A lysine stands on a loop of the target, a nitroreductase family deazaflavin-dependent oxidoreductase, just before a run of glycines and alanines. The site also takes in an N-terminal helix and a cluster of aromatic residues. Every structure and binding outcome described here is computed rather than measured.

Target sequence: MSKVDVDQTVRDLEAGKTPAWITEHLRKYRETGGAEGHLFDSSVGGGVGLVTSLLLTTVGRKSGEKRTSPLFYGTAGDAYVVIGSKGGAATQPAWYWNLLANPTVEVQVAREQFTARARVATGKEREQLWEQMVRVYPPYRDYQRKTKREIPVVVLEKESALT

The starting design is a helical minibinder of 87 residues: GVSEKEAEVLKKVAMKLADKNEDEIEELLEKKGTPAAFQYFKEQAEKHLDDQKKEFEKLSGKKFTKEHLEAFYPTVALVFGRQYLFQ

Folding the sequences together gives this model.
């Protein structure tokens, strides 16, 4: 995790607090329109240099409440691509299940906030986007080796004006 | 004290524990927030420590030591952050 103070993260969690670097990342991203936070130093997680990140907001499939997750992204034409790697865990991230249940999601990329239609890439499209995302953040390949689940590649297609 | 390879095994052990407790961790995150979810996860790590020791020894081929224990609880916190807070 780039710019993460490991000792502070542990102290925050043991004190019953959300780690400051998470809350500060979300706050700064929102307050500055991504001027702070859009580029994330991926080297702490084993990546190479700066990687673009977005804020994805999904509706909890059980609670109905919105939840925002910062994610690295790539692009495919006018669409955005995110990876459900969860660090190689055996289970899917909650946002994946949420967007399967309700594929209309909210996205912030830098200053731009919009709704998007989420879809899971399959077949040859998935293969191509997966390799693109491994170039963005090479540790994704290691994560796939750690798990038997096929790590999902999700495409976020910006919706037209809702009129 | 803990080698890089041993640290990677501790991380895998913590990740498996999180996966086993996925539903409750996520429910607590949504209903009560990060402190409650992390406290639950930490409690599972402590309650089932013998299972975590056995899993470490199975995956590493090495004996679980006090140094591994000292590294394990910070690893539990970092895995929680990685899997649930910045995914």
């Amino acid at each position: 995790m780039s710019k993460v103070d490991v000792d502070q993260t542990v102290r925050d969690l043991e004190a019953g607090k959300t780690p400051a670097w998470i809350t500060e990342h979300l706050r700064k991203y929102r307050e500055t329109g991504g001027a702070e936070g859009h580029l994330f130093d991926s080297s702490v997680g084993g990546g190479v240099g700066l990687v673009t990140s977005l804020l994805l907001t999904t509706v909890g499939r059980k609670s109905g409440e919105k939840r925002t997750s910062p994610l690295f992204y790539g692009t495919a034409g006018d669409a955005y691509v995110v990876i459900g790697s969860k660090g190689g865990a055996a289970t899917q991230p909650a946002w994946y299940w949420n967007l399967l249940a309700n594929p209309t999601v909210e996205v912030q990329v830098a200053r731009e906030q919009f709704t998007a239609r989420a879809r899971v890439a399959t077949g040859k499209e998935r293969e191509q986007l997966w390799e693109q995302m491994v170039r963005v953040y090479p540790p994704y390949r290691d994560y796939q080796r750690k798990t038997k689940r096929e790590i999902p590649v999700v495409v976020l297609e910006k919706e037209s004006a809702l009129t | 004290g803990v080698s890089e390879k041993e640290a990677e095994v501790l991380k895998k052990v913590a990740m498996k524990l999180a996966d086993k407790n996925e539903d409750e961790i996520e429910e607590l995150l949504e209903k009560k927030g990060t402190p409650a979810a992390f406290q639950y996860f930490k409690e599972q790590a402590e309650k089932h420590l013998d299972d975590q020791k056995k899993e470490f020894e199975k995956l590493s081929g090495k004996k679980f030591t006090k140094e591994h224990l000292e590294a394990f609880y910070p690893t539990v916190a970092l895995v929680f952050g990685r899997q649930y807070l910045f995914q």

Each variant is made by editing the current lead, the best binder so far, and is compared with it.

What does G81A do, at a position in the binder's third helix that has no steady contact with the target? The variant is predicted to bind more tightly and becomes the current lead. The new methyl group only grazes target T9 and L13, so alanine's preference for helices may matter as much as the contact.

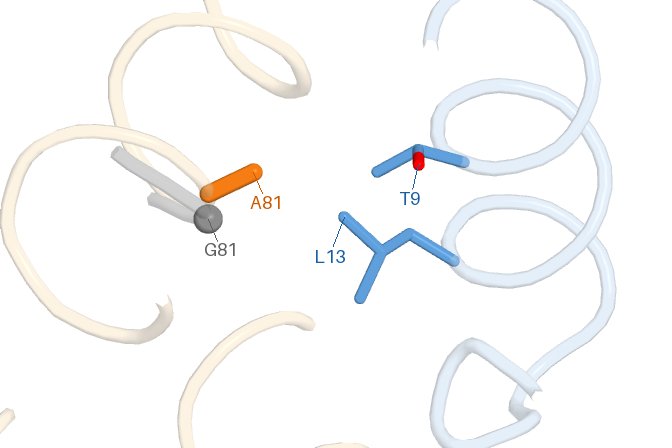
G81A is shown with the old side chain in gray, the new one in orange, and target T9 and L13 in blue. Only one of the repeated predictions is pictured each time, with dashes for its possible hydrogen bonds; the text counts only contacts that most of the models share.

The binder's last residue rests against target W95; how does Q87P fare there? It comes out ahead in the prediction and is carried forward. Proline keeps that contact, adds target S69 and forms a backbone-to-backbone hydrogen bond with target K86. Its ring probably holds the tail in a shape suited to this pairing.

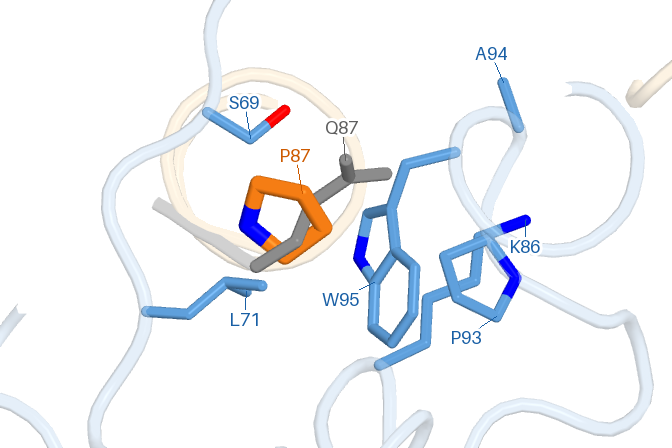
Q87P is shown with target S69, K86, W95 and nearby residues.

In the first helix, binder D19 touches target A90 and hydrogen-bonds to its backbone. What follows from D19W? Predicted binding is weaker, and the edit is dropped. Tryptophan bonds to the backbone of target G87 and lies against target D142, Y143 and K146. The binder shifts, suggesting that the large ring fits only at the expense of contacts elsewhere.

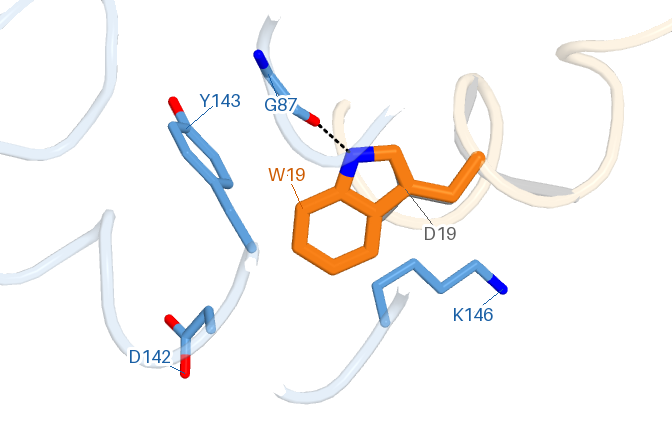
D19W is shown with target G87, D142, Y143 and K146, the old binder overlaid on the new pose.

What about P35R, where the binder's second helix meets target G16? The prediction is about level, so the current lead stays. Arginine keeps the contact and adds a hydrogen bond to the backbone of target A15, with no evident net benefit.

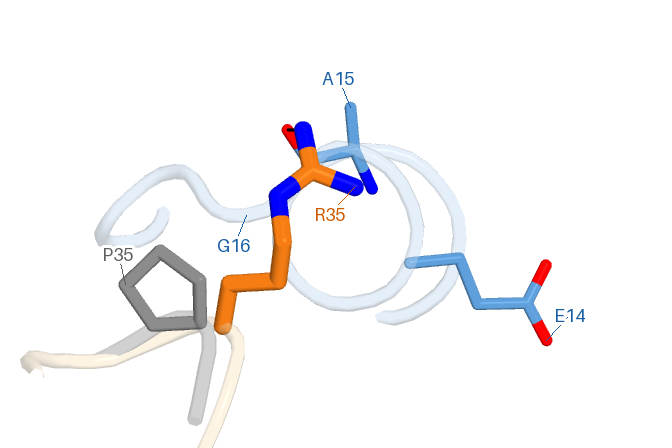
P35R is shown beside target E14, A15 and G16.

Binder E30, in the first helix, hydrogen-bonds to both the side chain and backbone of target S63. How does E30L compare? It comes out behind in the prediction. Leucine leans on target R67, but its side chain cannot form hydrogen bonds, which is the likely cost at this polar patch.

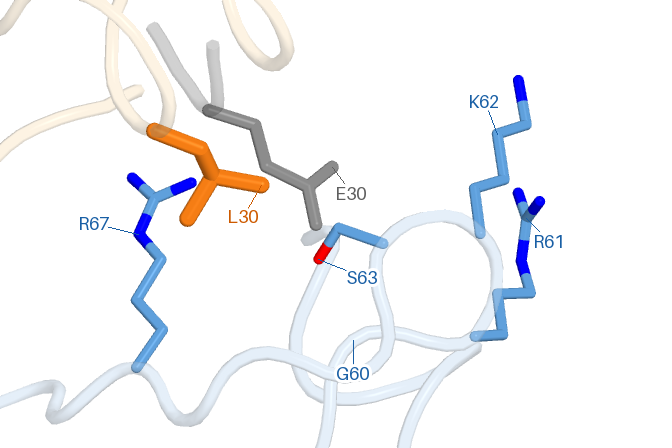
E30L is shown with target G60 through S63 and R67.

Suppose D19R replaces the aspartate at target A90, while L85K replaces a third-helix leucine lying against target P19 and I22. What is the result? The variant is predicted to bind far more weakly. Arginine sits against target K146, lysine meets target T18 and P19, and the binder shifts, losing the salt bridge from its E22 to target K86. Placing like charges together and putting a charge on a nonpolar patch could both hurt, but their effects cannot be separated here.

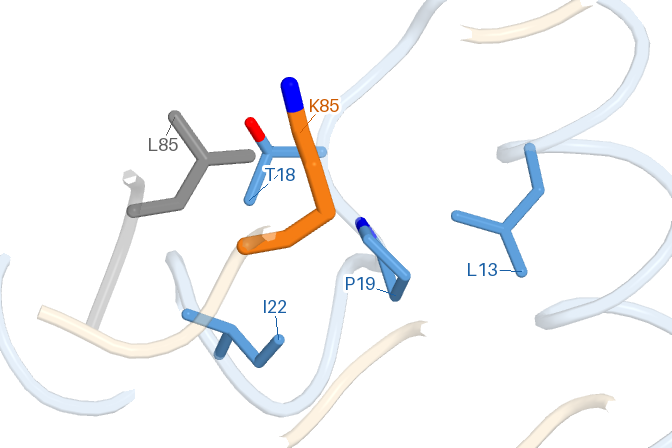
L85K is shown with target L13, T18, P19 and I22.

How does K31N fare, at a first-helix position with no lasting target contact? Predicted binding is essentially unchanged, and the edit is not kept. Asparagine finds no steady partner either, as would be expected outside the interface.

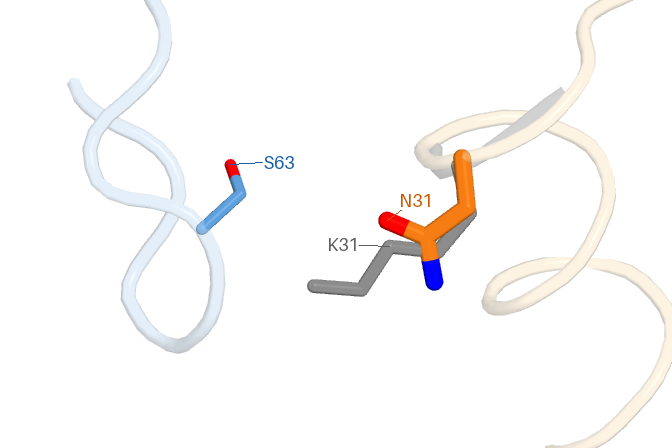
K31N is shown with target S63.

Binder E22, in the first helix, forms a salt bridge with target K86 and a hydrogen bond with target T91. What does E22L bring? The variant is predicted to bind more weakly. Leucine settles against target G88 and A89, but this nonpolar contact apparently cannot make up for the lost polar pairings.

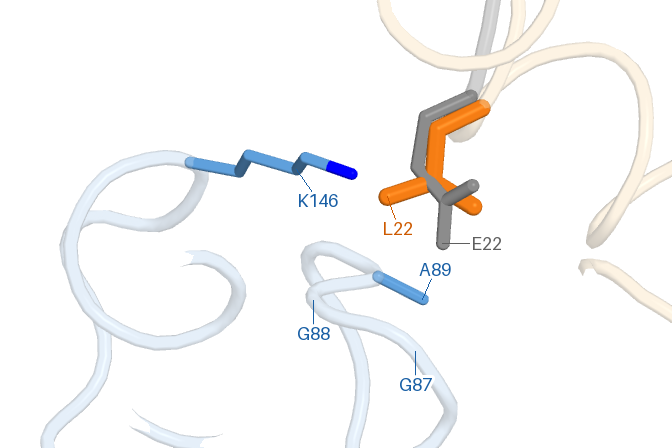
E22L is shown with target G87, G88, A89 and K146, the old binder overlaid on the new pose.

What if D19S, at the contact with target A90, accompanies F86Y in the binder's tail, where phenylalanine nestles among target W21, F40, P70 and F72? The pair comes out behind in the prediction. Serine only brushes target A90 and T91, without the backbone hydrogen bond. Tyrosine stays in the pocket and hydrogen-bonds to target H25. The cost could lie in losing the aspartate, accommodating the tyrosine's hydroxyl, or both.

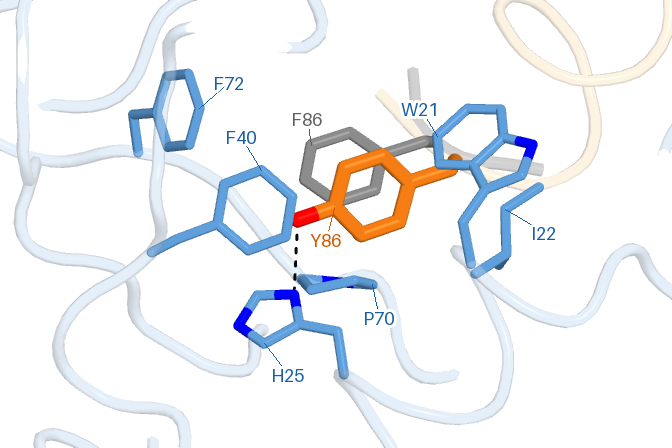
F86Y is shown among target W21, I22, H25, F40, P70 and F72.

Binder F38, in the second helix, rests on target L13. What happens when F38R is combined with F86T in the aromatic pocket? The variant falls far behind in the prediction. It cannot be placed reliably on the target, so no new contacts can be described. Removing two hydrophobic rings probably undermines the interface, though neither edit can be blamed alone.

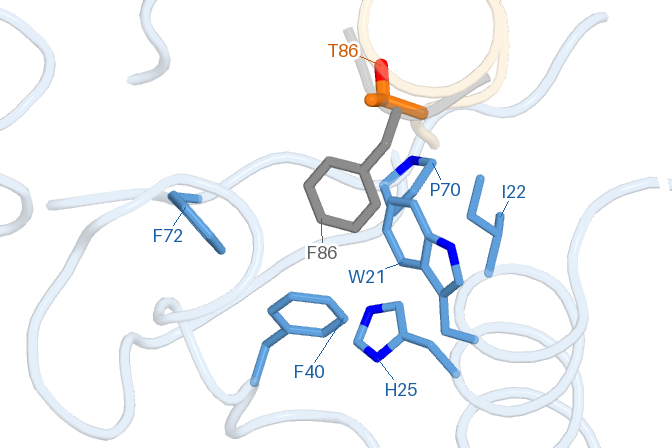
F86T is shown with target W21, F40, P70, F72 and neighbors, the variant overlaid on the earlier design's pose.

How does F86W alone suit the pocket formed by target W21, F40, P70 and F72? It comes out about even in the prediction, and the current lead keeps phenylalanine. Tryptophan touches target I22 and H25 and gives up F72 while retaining the other contacts. The pocket seems to accept a larger aromatic ring without rewarding it.

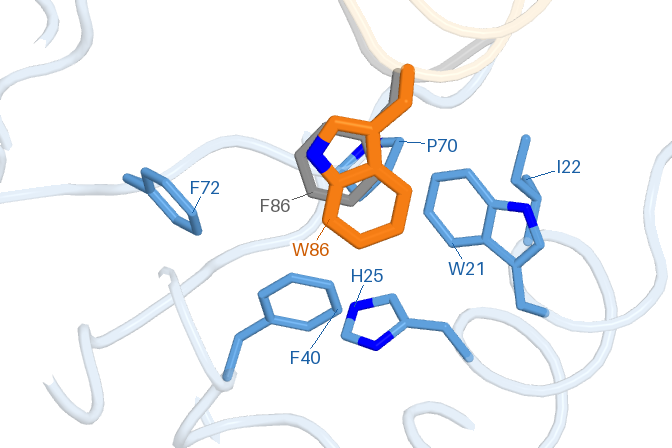
F86W is shown among target W21, I22, H25, F40, P70 and F72.

In the third helix, binder Q83 lies against target K86 and A89. What is the effect of Q83K? Predicted binding is far weaker. The new lysine makes only glancing contact with those residues, and binder D19 loses its hydrogen bond to target A90. Repulsion from the positive charge of target K86 is a plausible cause.

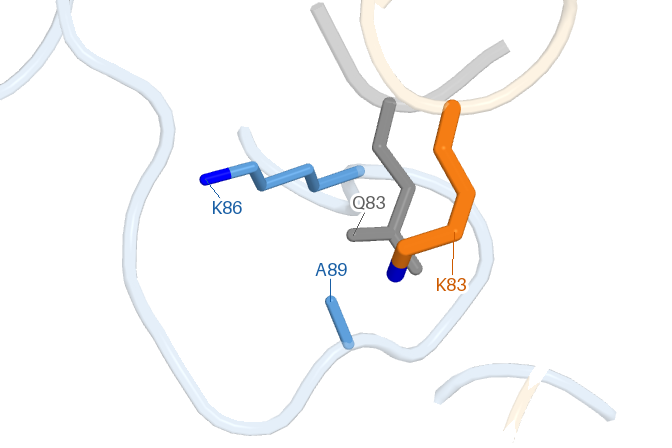
Q83K is shown beside target K86 and A89.

Also in the third helix, binder Y73 has no steady target contact and binder R82 just reaches target Y143. What do Y73R and R82A do together? The variant is predicted to bind far more tightly, and both edits enter the current lead. The new arginine grazes target E14, and the alanine grazes target K86 and G87. Elsewhere, binder P74 and L78 gain contact with target V10 and binder T34 with target T18, while some first-helix hydrogen bonds are lost.

These contacts do not readily explain so large a change. Removing a positive charge near target K86 may help, as may adding one near the acidic target E14, but no variant separates the edits.

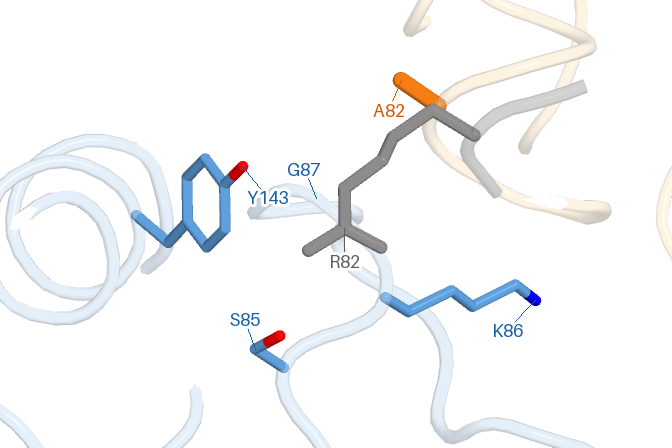
R82A is shown with target S85, K86, G87 and Y143.

Binder E22 now touches target T91 and still pairs with target K86. What comes of shortening it with E22D? Predicted binding is about the same, and glutamate stays. Aspartate preserves the salt bridge and hydrogen-bonds to target T91, suggesting that charge matters more here than length.

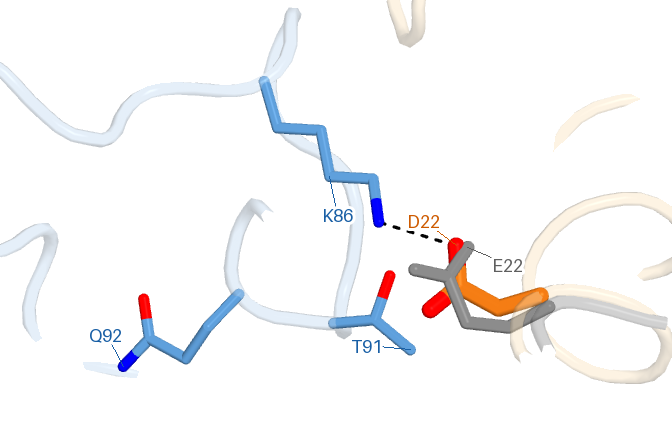
E22D is shown with target K86, T91 and Q92.

And how does E22R fare in place of that same partner of target K86 and T91? It comes out far behind in the prediction. Arginine lies along target G87, G88 and A89, bonding to the backbone of the first. The salt bridge is gone, and as the binder shifts, its E26 parts from target R67 and its E30 loses the bond to target S63. The reversed charge probably displaces the first helix from its polar partners.

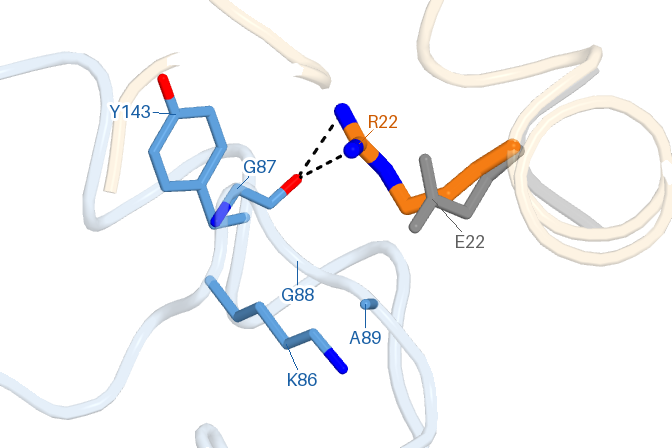
E22R is shown with target K86 through A89 and Y143, the old binder overlaid on the new pose.

What if E22R, at the salt bridge to target K86, is joined by L78G, where the third helix presses on target V6, T9 and V10? The variant is predicted to bind far more weakly, and its position on the target is too uncertain to assign contacts. Glycine may cost both packing and helix stability, but E22R alone already falls far behind, so the share due to L78G is unknown.

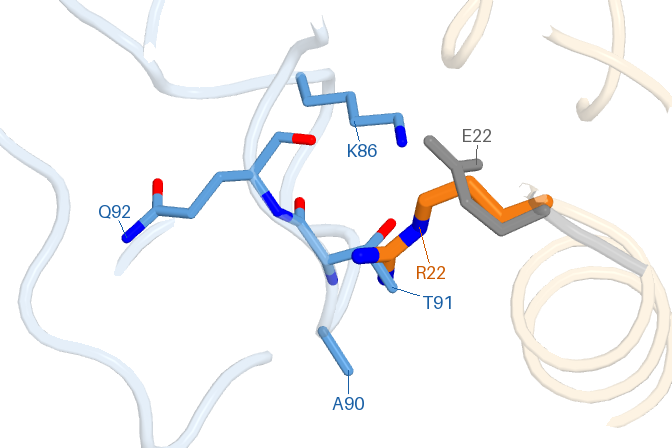
E22R is shown with target K86, A90, T91 and Q92, the variant overlaid on the earlier design's pose.

Binder E26, in the first helix, forms a salt bridge with target R67. Where does E26L rank? It lands far behind the current lead in the prediction. Leucine has no steady target contact, and binder F86 loses touch with target V44 and Y137. The missing charge pair is the likeliest explanation.

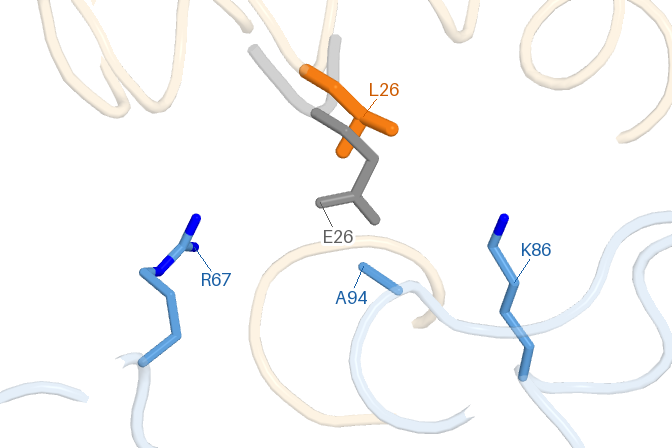
E26L is shown with target R67, K86 and A94.

The best design of the series carries Y73R, G81A, R82A and Q87P. It is predicted to bind far more tightly than the starting design, and its interface is modelled with confidence.

Final sequence: GVSEKEAEVLKKVAMKLADKNEDEIEELLEKKGTPAAFQYFKEQAEKHLDDQKKEFEKLSGKKFTKEHLEAFRPTVALVFAAQYLFP

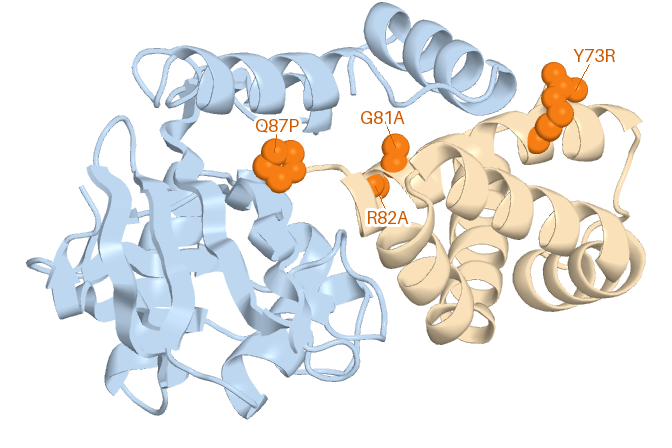
The whole final complex is shown with the target in pale blue, the binder in pale orange, and side chains that differ from the start as orange spheres.

Against this target, the predictions favor an acidic face on the binder's first helix: glutamate or aspartate at position 22 for target K86, glutamate at 26 for target R67, and glutamate at 30 for target S63. Leucine falls behind at all three. Aspartate is also preferred to tryptophan at binder position 19, beside target A90.

They also favor a hydrophobic surface, with binder F38, P74, A77, L78 and F80 along the target's N-terminal helix and binder L85 on target P19, although this rests on modelled contacts and combined edits. Alanine suits binder position 81 better than glycine. In the binder's tail, the preference is for phenylalanine or tryptophan at 86, against target W21 and F40, followed by proline. Binder R73 and A82 are favored as a pair.

The main thing to avoid, according to the predictions, is positive charge facing target K86, as at binder positions 22 and 83; neutral glutamine serves far better at the latter. Replacing the binder's hydrophobic contact residues with charged or small ones also looks risky.